Student: The target is a nucleotidyltransferase substrate binding protein from Gammaproteobacteria.

Target sequence: MTVKDVRWKQRFNHYHNAFHELKESIVLANTRPLSKLEKQGVIQGFEYTFELAWNLLKDYLTFQGHTRLVGSRDTIREAFKRELIMNGEVWMEMIKSRNLVAHAYDREIAEQIYTDIFSLFFSELEMLYVNFLQRSREEEN

Starting nanobody, numbered sequentially: QVQLQESGGGLVQPGGSLRLSCAASGTSFGRYGVGWYRQAPGKERELVASILSAITTNYAESVEGRFTISRDNVKNTLYLQMNSLKPEDTAMYYCRDNVSGSWGQGTQVTVSS

Folding the sequences together gives this model.
């Protein structure tokens, strides 16, 4: 593996793809109401995108010399401290919602997760994408 | 429950401009997922512009470059600046908060020479 094939850059490539699939779903939801099946797809896309997001942050912080990041909460706290993310409380809500995905067979839980993705979480995931797109381009040079 | 009231519609000549306003009361607009839709007679209601995130604003292709969505969180108001209006823009315009699912009553925009 070359220096250009560092772990966080490989993670970002996967994040890029997952984020854009999620974005397509959000755009569709603005044009028409989504079916229950489509909303479940959005919820699963969120879970996948969020897992890549916090692991991207972990890989990047590790690359910068930060060790002892145990899980998503530690990683997100450090990312906020380092200003890699701006809205730490929204990211903590994403952890809670990710943990509720296993219960998304419950209609009220699914609707709440879906609503929060649409109204809060997508914006944070997009800001992460833009931030790391710029970082990936700058570090190539 | 959010209540939405549009204003600023009217009759305008082709090439003219209008600024639509949507005031929210009861509760505030949602943080994201707010937008303007329009419905011409005999057609389905369609998206015009929406604020999806802190970064992304979504515009219908037919209005991109001519219309600008914005908001004032202090006044709890959503705006649509419409420039270079065309007869095809004639419609009833509605604002919507997608989180609550609420619609306004609509304001008529008529572009005619």
């Amino acid at each position: 593996m070359t220096v250009k094939d560092v772990r966080w850059k490989q993670r970002f490539n996967h994040y890029h793809n997952a984020f854009h699939e999620l974005k397509e779903s959000i755009v569709l939801a603005n044009t028409r109401p989504l079916s229950k099946l489509e909303k479940q797809g959005v919820i699963q896309g969120f879970e996948y995108t969020f897992e890549l997001a916090w692991n991207l942050l972990k890989d990047y912080l590790t690359f910068q010399g930060h060790t002892r990041l145990v899980g998503s909460r530690d990683t997100i706290r450090e990312a906020f401290k380092r200003e890699l993310i701006m809205n730490g409380e929204v990211w903590m809500e994403m952890i809670k919602s990710r943990n509720l995905v296993a219960h998304a067979y419950d209609r009220e839980i699914a609707e709440q997760i879906y609503t929060d993705i649409f109204s809060l979480f997508f914006s944070e995931l997009e800001m992460l994408y833009v931030n790391f797109l710029q970082r990936s381009r700058e570090e190539e040079n | 429950q959010v209540q939405l009231q549009e204003s600023g519609g009217g009759l305008v000549q082709p090439g003219g401009s209008l600024r639509l306003s949507c005031a929210a009361s009861g509760t505030s607009f949602g943080r994201y997922g707010v937008g303007w839709y329009r419905q011409a007679p005999g057609k389905e209601r369609e998206l015009v512009a929406s604020i999806l995130s802190a970064i992304t604003t979504n515009y219908a292709e037919s209005v991109e470059g001519r219309f600008t969505i914005s908001r004032d969180n202090v006044k709890n108001t959503l705006y649509l600046q419409m420039n270079s209006l065309k007869p095809e823009d004639t419609a009833m315009y509605y604002c919507r908060d997608n989180v609550s699912g609420s619609w306004g009553q609509g304001t008529q925009v008529t572009v005619s020479s």

All structures and effects on binding here are computed estimates, untested by experiment.

The first design carries S50N and V99F. Binder Ser50 grazes target Asn30, and binder Val99 grazes target Thr115 and Ser119. How does affinity respond?

Tutor: Predicted affinity drops sharply. No reliable pose emerges, so contacts cannot explain why. The parent sequence, meaning the best design so far, remains the starting nanobody.

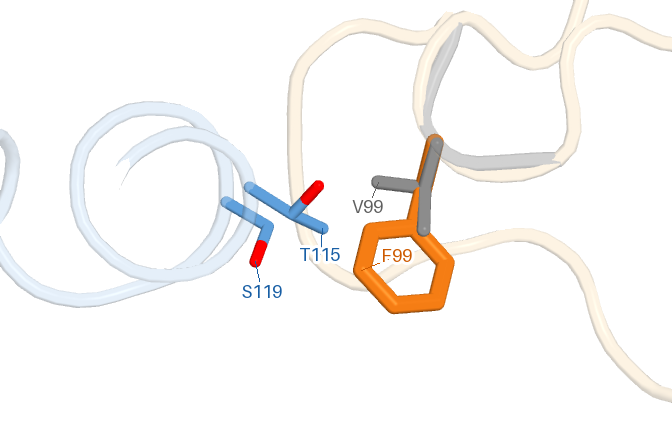
V99F overlaid on the parent pose near target Thr115 and Ser119, with the old side chain gray, the new one orange and target residues blue. Throughout, dashed lines are the polar contacts of just the one model drawn; the text goes by what most predictions agree on, which may be fewer bonds.

Student: Binder Tyr32 rests against target Ser123, while binder Ser53 contacts target Phe122 and Ser123 and hydrogen-bonds to Glu126. How would Y32F with S53D fare?

Tutor: Likely far worse than the parent sequence. The pose is uncertain, but aspartate may repel target Glu126.

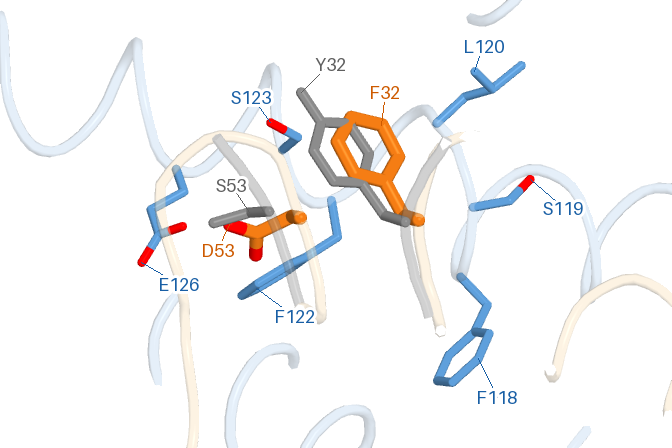
S53D and Y32F overlaid on the parent pose near target Phe122, Ser123 and Glu126.

Student: Binder Leu52 leans on target Asn30. Binder Asn98 hydrogen-bonds to that residue and touches target Phe118. Would L52Y with N98G hurt?

Tutor: Yes, it's predicted to hurt, and the binder's placement is unclear. Glycine cannot supply the side-chain hydrogen bond, and tyrosine may be too bulky.

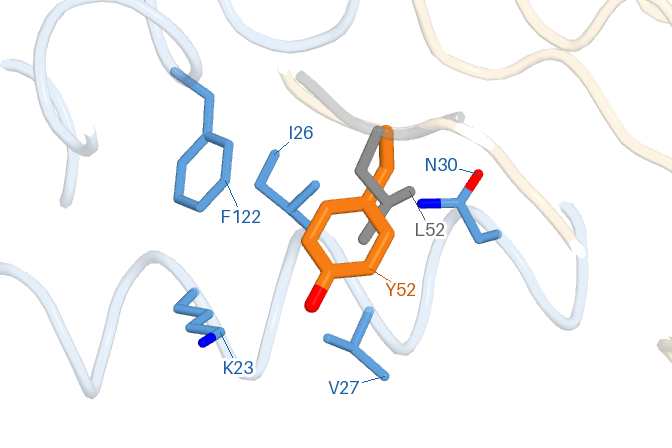
L52Y near target Ile26, Val27, Asn30 and Phe122.

Student: Rate S53V with N98T, replacing the binder's serine at target Glu126 and its asparagine at target Asn30.

Tutor: Strongly negative for predicted affinity, with no dependable pose. Valine lacks serine's hydrogen-bonding hydroxyl, though either mutation could be responsible.

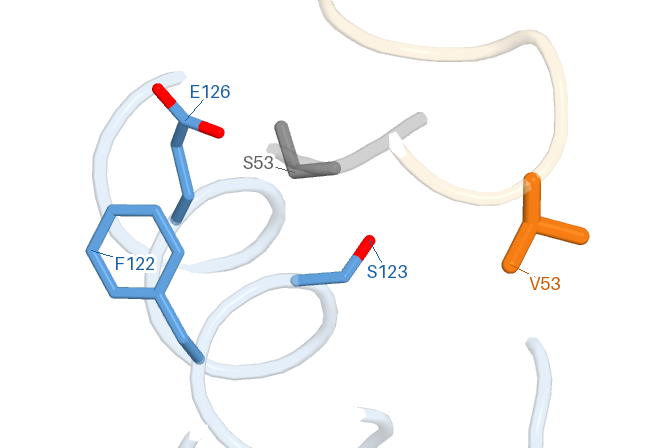
S53V overlaid on the parent pose near target Phe122, Ser123 and Glu126.

Student: Binder Thr56 also hydrogen-bonds to target Glu126. Does T56A, with Y32I beside target Ser123, compromise binding?

Tutor: Yes, severely in the prediction. The new contacts are uncertain, but losing threonine's hydroxyl and tyrosine's ring could both matter.

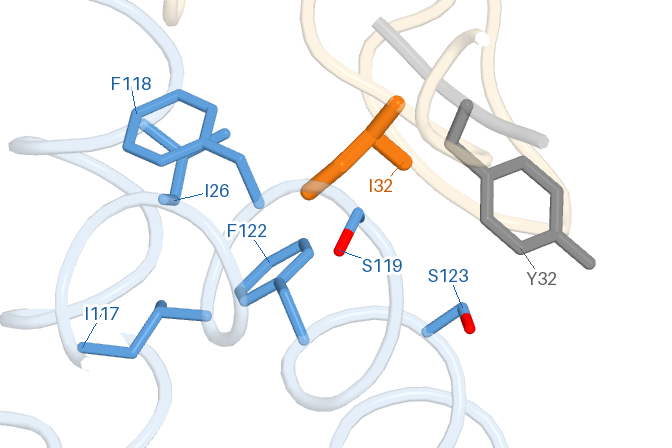
Y32I near target Phe118, Ser119, Phe122 and Ser123.

Student: Binder Ile55 lies against target Glu126 and Met127. Evaluate I55V with Y32R, which replaces the ring at target Ser123.

Tutor: Computed affinity falls steeply, and no pose is convincing. Valine may reach less of the target, while flexible, charged arginine may substitute poorly for a ring.

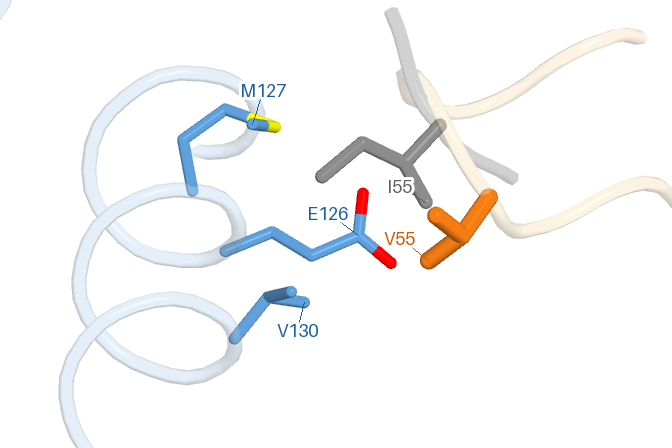
I55V near target Glu126, Met127 and Val130.

Student: Binder Asn58 brushes target Val27. How would N58W fare alongside S53H, which removes a hydroxyl bonded to target Glu126?

Tutor: Likely much worse than the parent sequence. Both side chains grow, so crowding is plausible, but there is no trustworthy pose to show it.

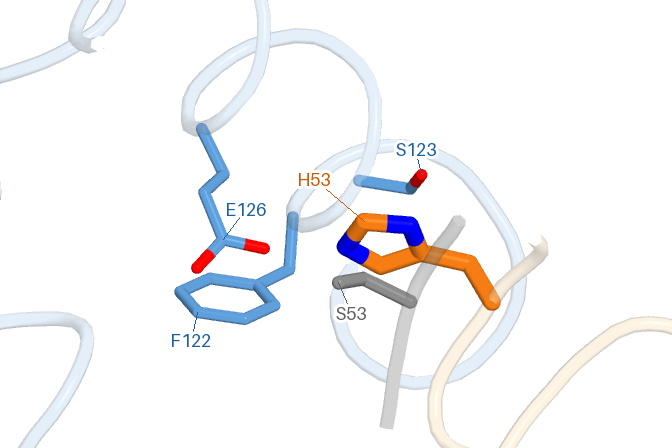
S53H overlaid on the parent pose near target Phe122, Ser123 and Glu126.

Student: Would Y32E with L52I hurt, given that the old residues touch target Ser123 and Asn30, respectively?

Tutor: Yes, binding is predicted to weaken. The geometry is unresolved, though trading an aromatic ring for a negative charge is the more drastic chemical change.

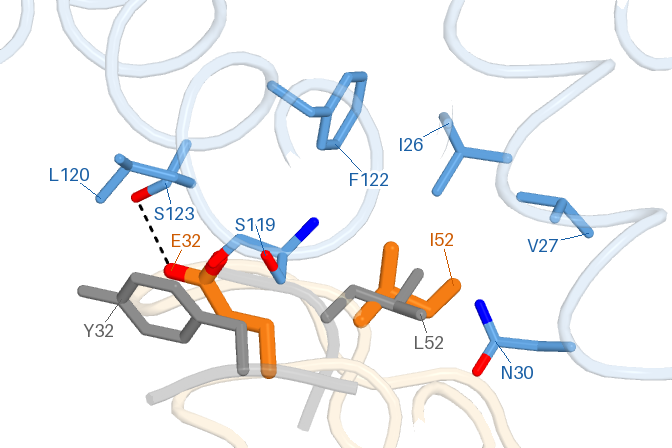
L52I and Y32E near target Ile26, Asn30, Phe122 and Ser123.

Student: Rate Y32L with S53N, where both original residues meet target Ser123.

Tutor: Very negative, most likely, and without a settled pose. Asparagine can donate hydrogen bonds, but may not fit where serine reaches target Glu126.

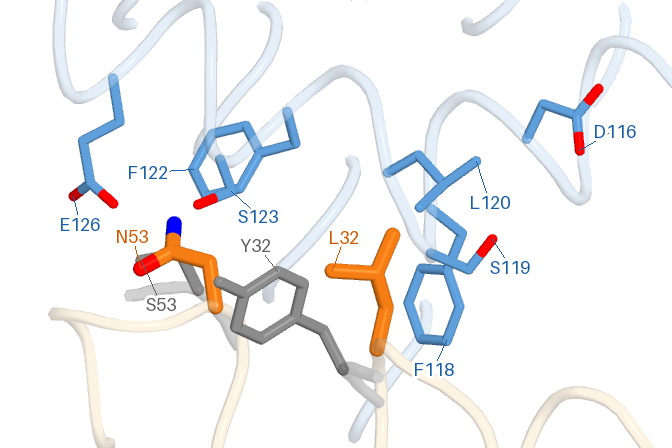
S53N and Y32L overlaid on the parent pose near target Phe122, Ser123 and Glu126.

Student: Binder Gly33 just reaches target Phe118. Does G33S compromise binding when paired with I55D, at the contact with target Glu126 and Met127?

Tutor: Yes, a large loss is expected. The placement is uncertain, but aspartate would remove hydrophobic surface and could bring like charges together at target Glu126.

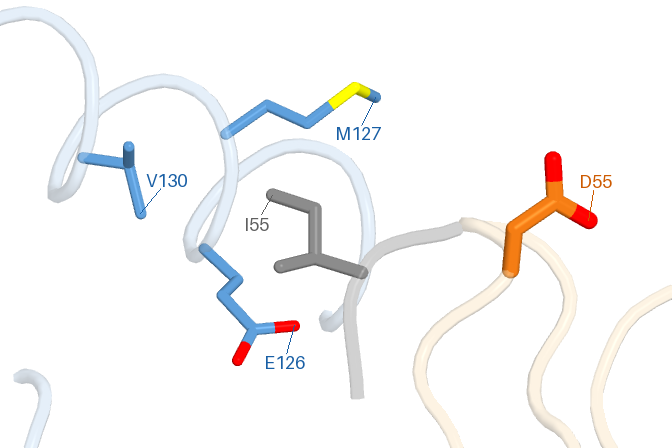
I55D overlaid on the parent pose near target Glu126, Met127 and Val130.

Student: Evaluate Y32Q with N98F. The binder's tyrosine meets target Ser123, and its asparagine meets target Asn30 and Phe118.

Tutor: Predicted affinity decreases greatly, with no clear binding arrangement. Phenylalanine gives up a hydrogen bond and may be oversized, while glutamine may pack less well than tyrosine.

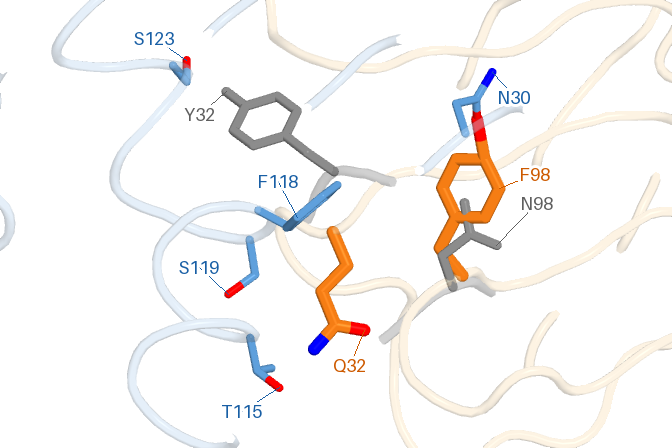
Y32Q and N98F near target Asn30, Phe118 and Ser123.

Student: Were the binder to carry Y32A and L52I, changing its contacts with target Ser123 and Asn30, how would it fare?

Tutor: Likely worse than the parent sequence. Binder Ala32 only grazes target Phe118, and binder Ile52 sits loosely among target Ile26, Val27, Asn30 and Phe122. Target Ser123 loses its packing with binder Ser53 and its hydrogen bond to the backbone of binder Ala54. Binder Ile55 also leaves target Met127. Perhaps the tyrosine helps seat the neighboring CDR2 loop.

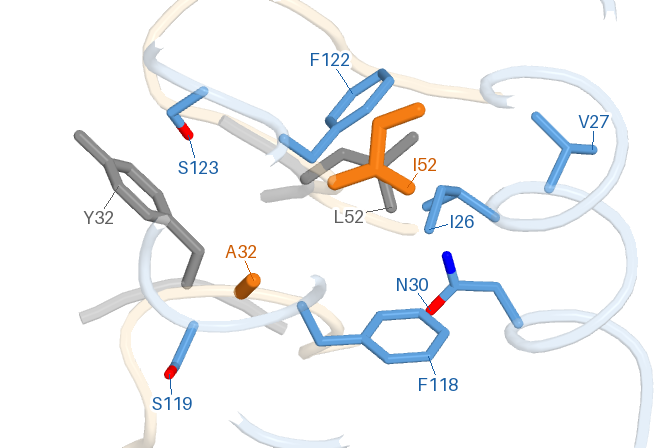
L52I and Y32A near target Ile26, Asn30, Phe118 and Ser123.

Student: Would Y32V with I55V hurt? They shorten the side chains facing target Ser123 and Met127, respectively.

Tutor: Yes, it's predicted to hurt badly. Reduced packing at both sites is a reasonable guess, though no firm pose supports it.

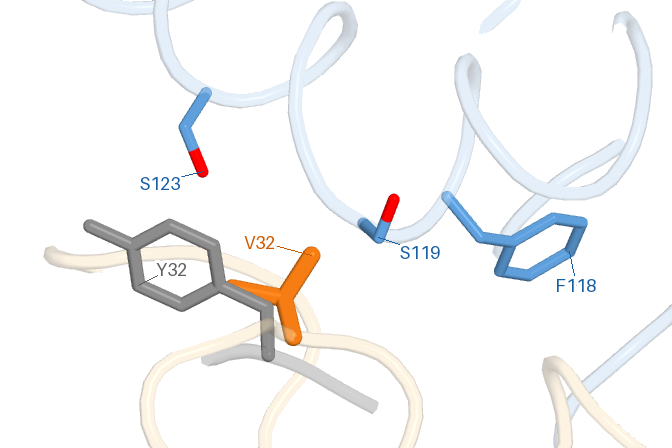
Y32V near target Phe118, Ser119 and Ser123.

Student: Binder Arg31 skims target Ser119 and Leu120, as binder Asn58 does target Val27. Rate R31S with N58P.

Tutor: Null, most likely, so neither mutation is kept. Binder Ser31 retains the same faint contacts, and binder Pro58 brushes target Asn30. Binder Ser50 gains a hydrogen bond to target Asn30, and binder Leu52 settles against target Val27 and Phe118. Why these additions bring no benefit is unclear.

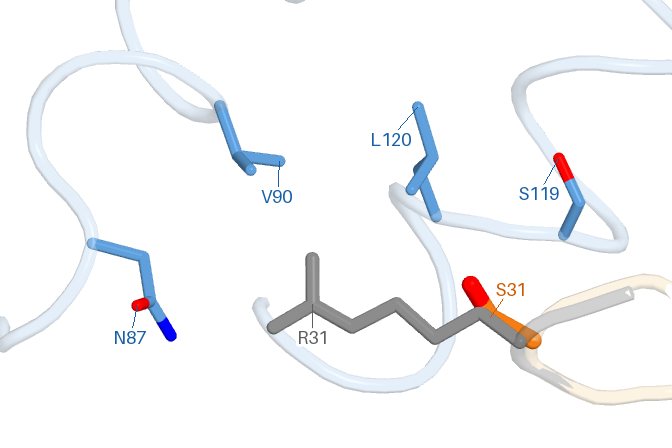
R31S near target Ser119 and Leu120.

Student: Does L52H with I55Y compromise binding? The old residues lie against target Asn30 and against target Glu126 and Met127, respectively.

Tutor: Yes, modeled binding suffers greatly, and the pose is unreliable. These sites may suit aliphatic side chains better than rings bearing polar groups.

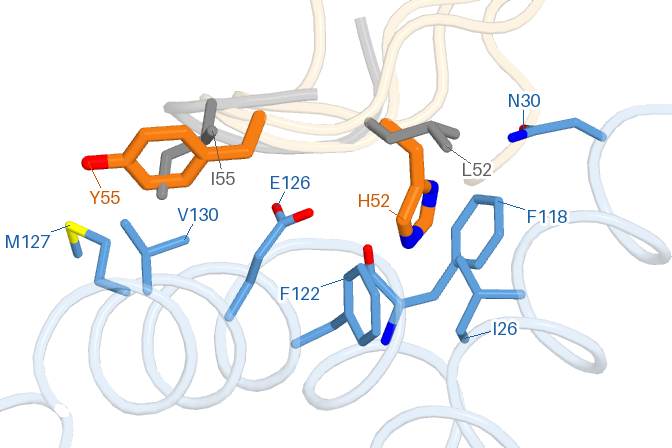
L52H and I55Y near target Asn30, Phe122, Glu126 and Met127.

Student: Evaluate L52I with V99P. The binder's leucine contacts target Asn30, while its valine hardly reaches target Thr115 and Ser119.

Tutor: Predicted affinity increases, and both mutations enter the parent sequence. Binder Ile52 nestles against target Ile26 and Asn30, binder Pro99 against target Phe118 and Ser119, and binder Ser50 against target Asn30. Proline may stiffen CDR3 while presenting its ring to the target's phenylalanine. L52I also appears in losing designs that replace binder Tyr32, so its own contribution is unresolved.

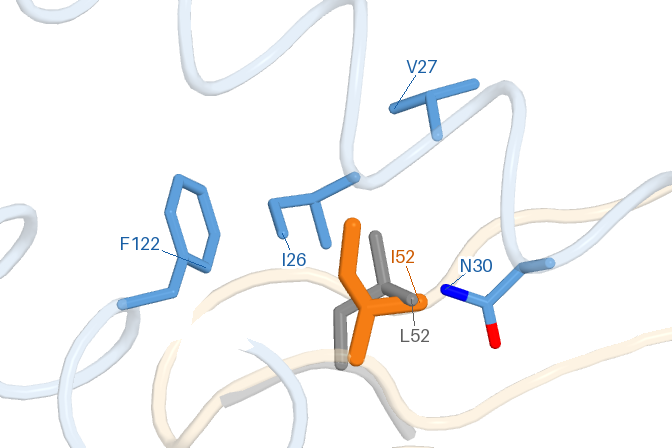
L52I near target Ile26, Val27, Asn30 and Phe122.

Student: Binder Gly33 now lightly touches target Asn30 and Phe118, and binder Asn58 still brushes target Val27. How would G33N with N58L fare?

Tutor: Likely far better than the parent sequence, so both carry forward. Binder Asn33 hydrogen-bonds to target Asn30 and the backbone of target Phe118, and also packs against the latter. Binder Leu58 covers target Val27 and Asn30. Some packing is lost, between binder Tyr32 and target Ser119 and from binder Ser50 and Ile52 to target Asn30. The new polar bridge and hydrophobic contact probably outweigh that.

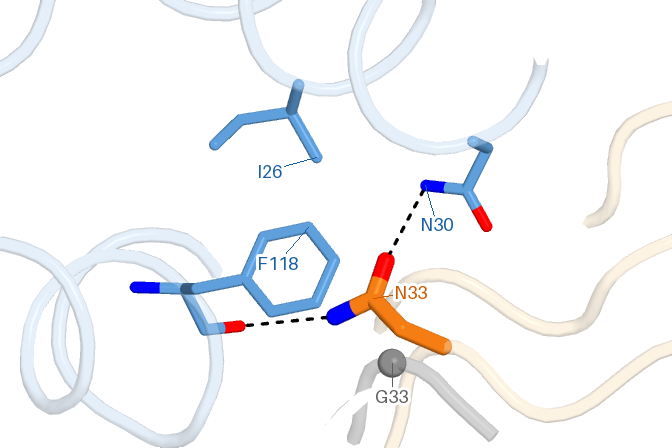
G33N near target Ile26, Asn30 and Phe118.

Student: Binder Val34 has no consistent target contact, while binder Asn98 hydrogen-bonds to target Asn30 and touches Phe118. Would V34M with N98V hurt?

Tutor: No, it's predicted to help, and both are kept. Binder Val98 gives up the hydrogen bond but fits against target Ala29, Asn30 and Phe118. Binder Arg96 gains a hydrogen bond to the backbone of target Ala29, and binder Pro99 reaches target Thr115.

With binder Asn33 already bonding to target Asn30, a compact nonpolar residue may suit this spot. Glycine, phenylalanine and the similarly shaped threonine appear here only without that support, alongside other mutations. Binder Met34 makes no lasting target contact, but could act indirectly.

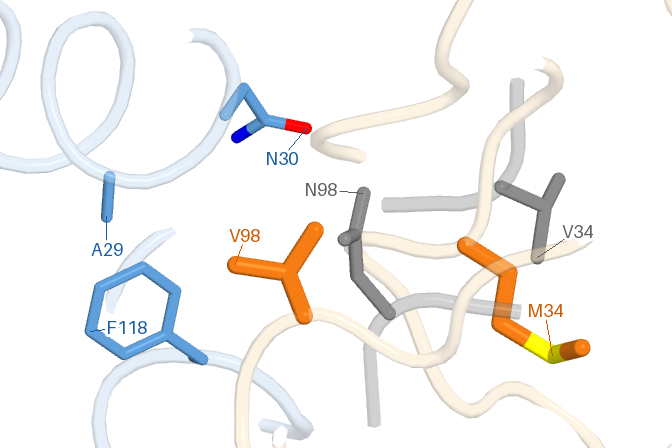
N98V and V34M, shown with target Ala29, Asn30 and Phe118.

Student: Which design is best overall?

Tutor: That last one, combining G33N, V34M, L52I, N58L, N98V and V99P. It has a confidently modeled interface and is predicted to bind far better than the start.

Final sequence: QVQLQESGGGLVQPGGSLRLSCAASGTSFGRYNMGWYRQAPGKERELVASIISAITTLYAESVEGRFTISRDNVKNTLYLQMNSLKPEDTAMYYCRDVPSGSWGQGTQVTVSS

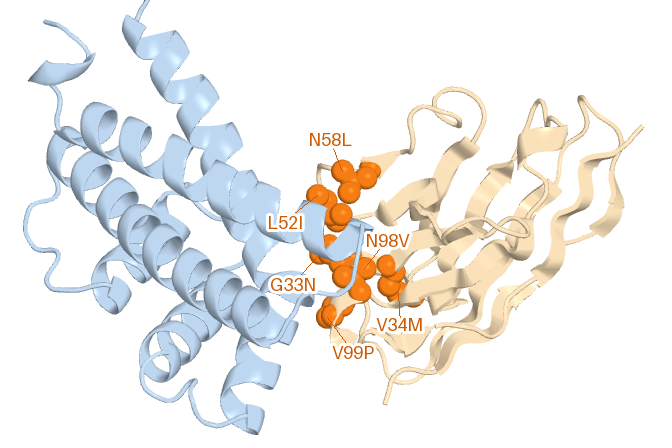
The final complex, with the target pale blue, the binder pale orange and side chains that differ from the start as orange spheres.

Student: What does this target want from a binder?

Tutor: The predictions favor hydrogen bonds to target Glu126 and Asn30, surrounded by compact hydrophobic packing along the helices. Target Glu126 takes the small hydroxyl side chains of binder Ser53 and Thr56. Target Asn30 bonds to binder Asn33 and Ser50 and, through its backbone, to binder Tyr37.

Around these, the favored aliphatic contacts are binder Ile52 on target Ile26 and Phe122, binder Ile55 on target Met127 and Val130, binder Leu58 on target Val27, and binder Val98 and Pro99 on target Phe118. Binder Tyr32 and the Ala54 backbone hold target Ser123.

The predictions disfavor replacing binder Tyr32, Ser53, Ile55 or Thr56, placing acids near target Glu126, and adding aromatic rings at the interface. Because the mutations always come in pairs, each single-position preference remains an inference.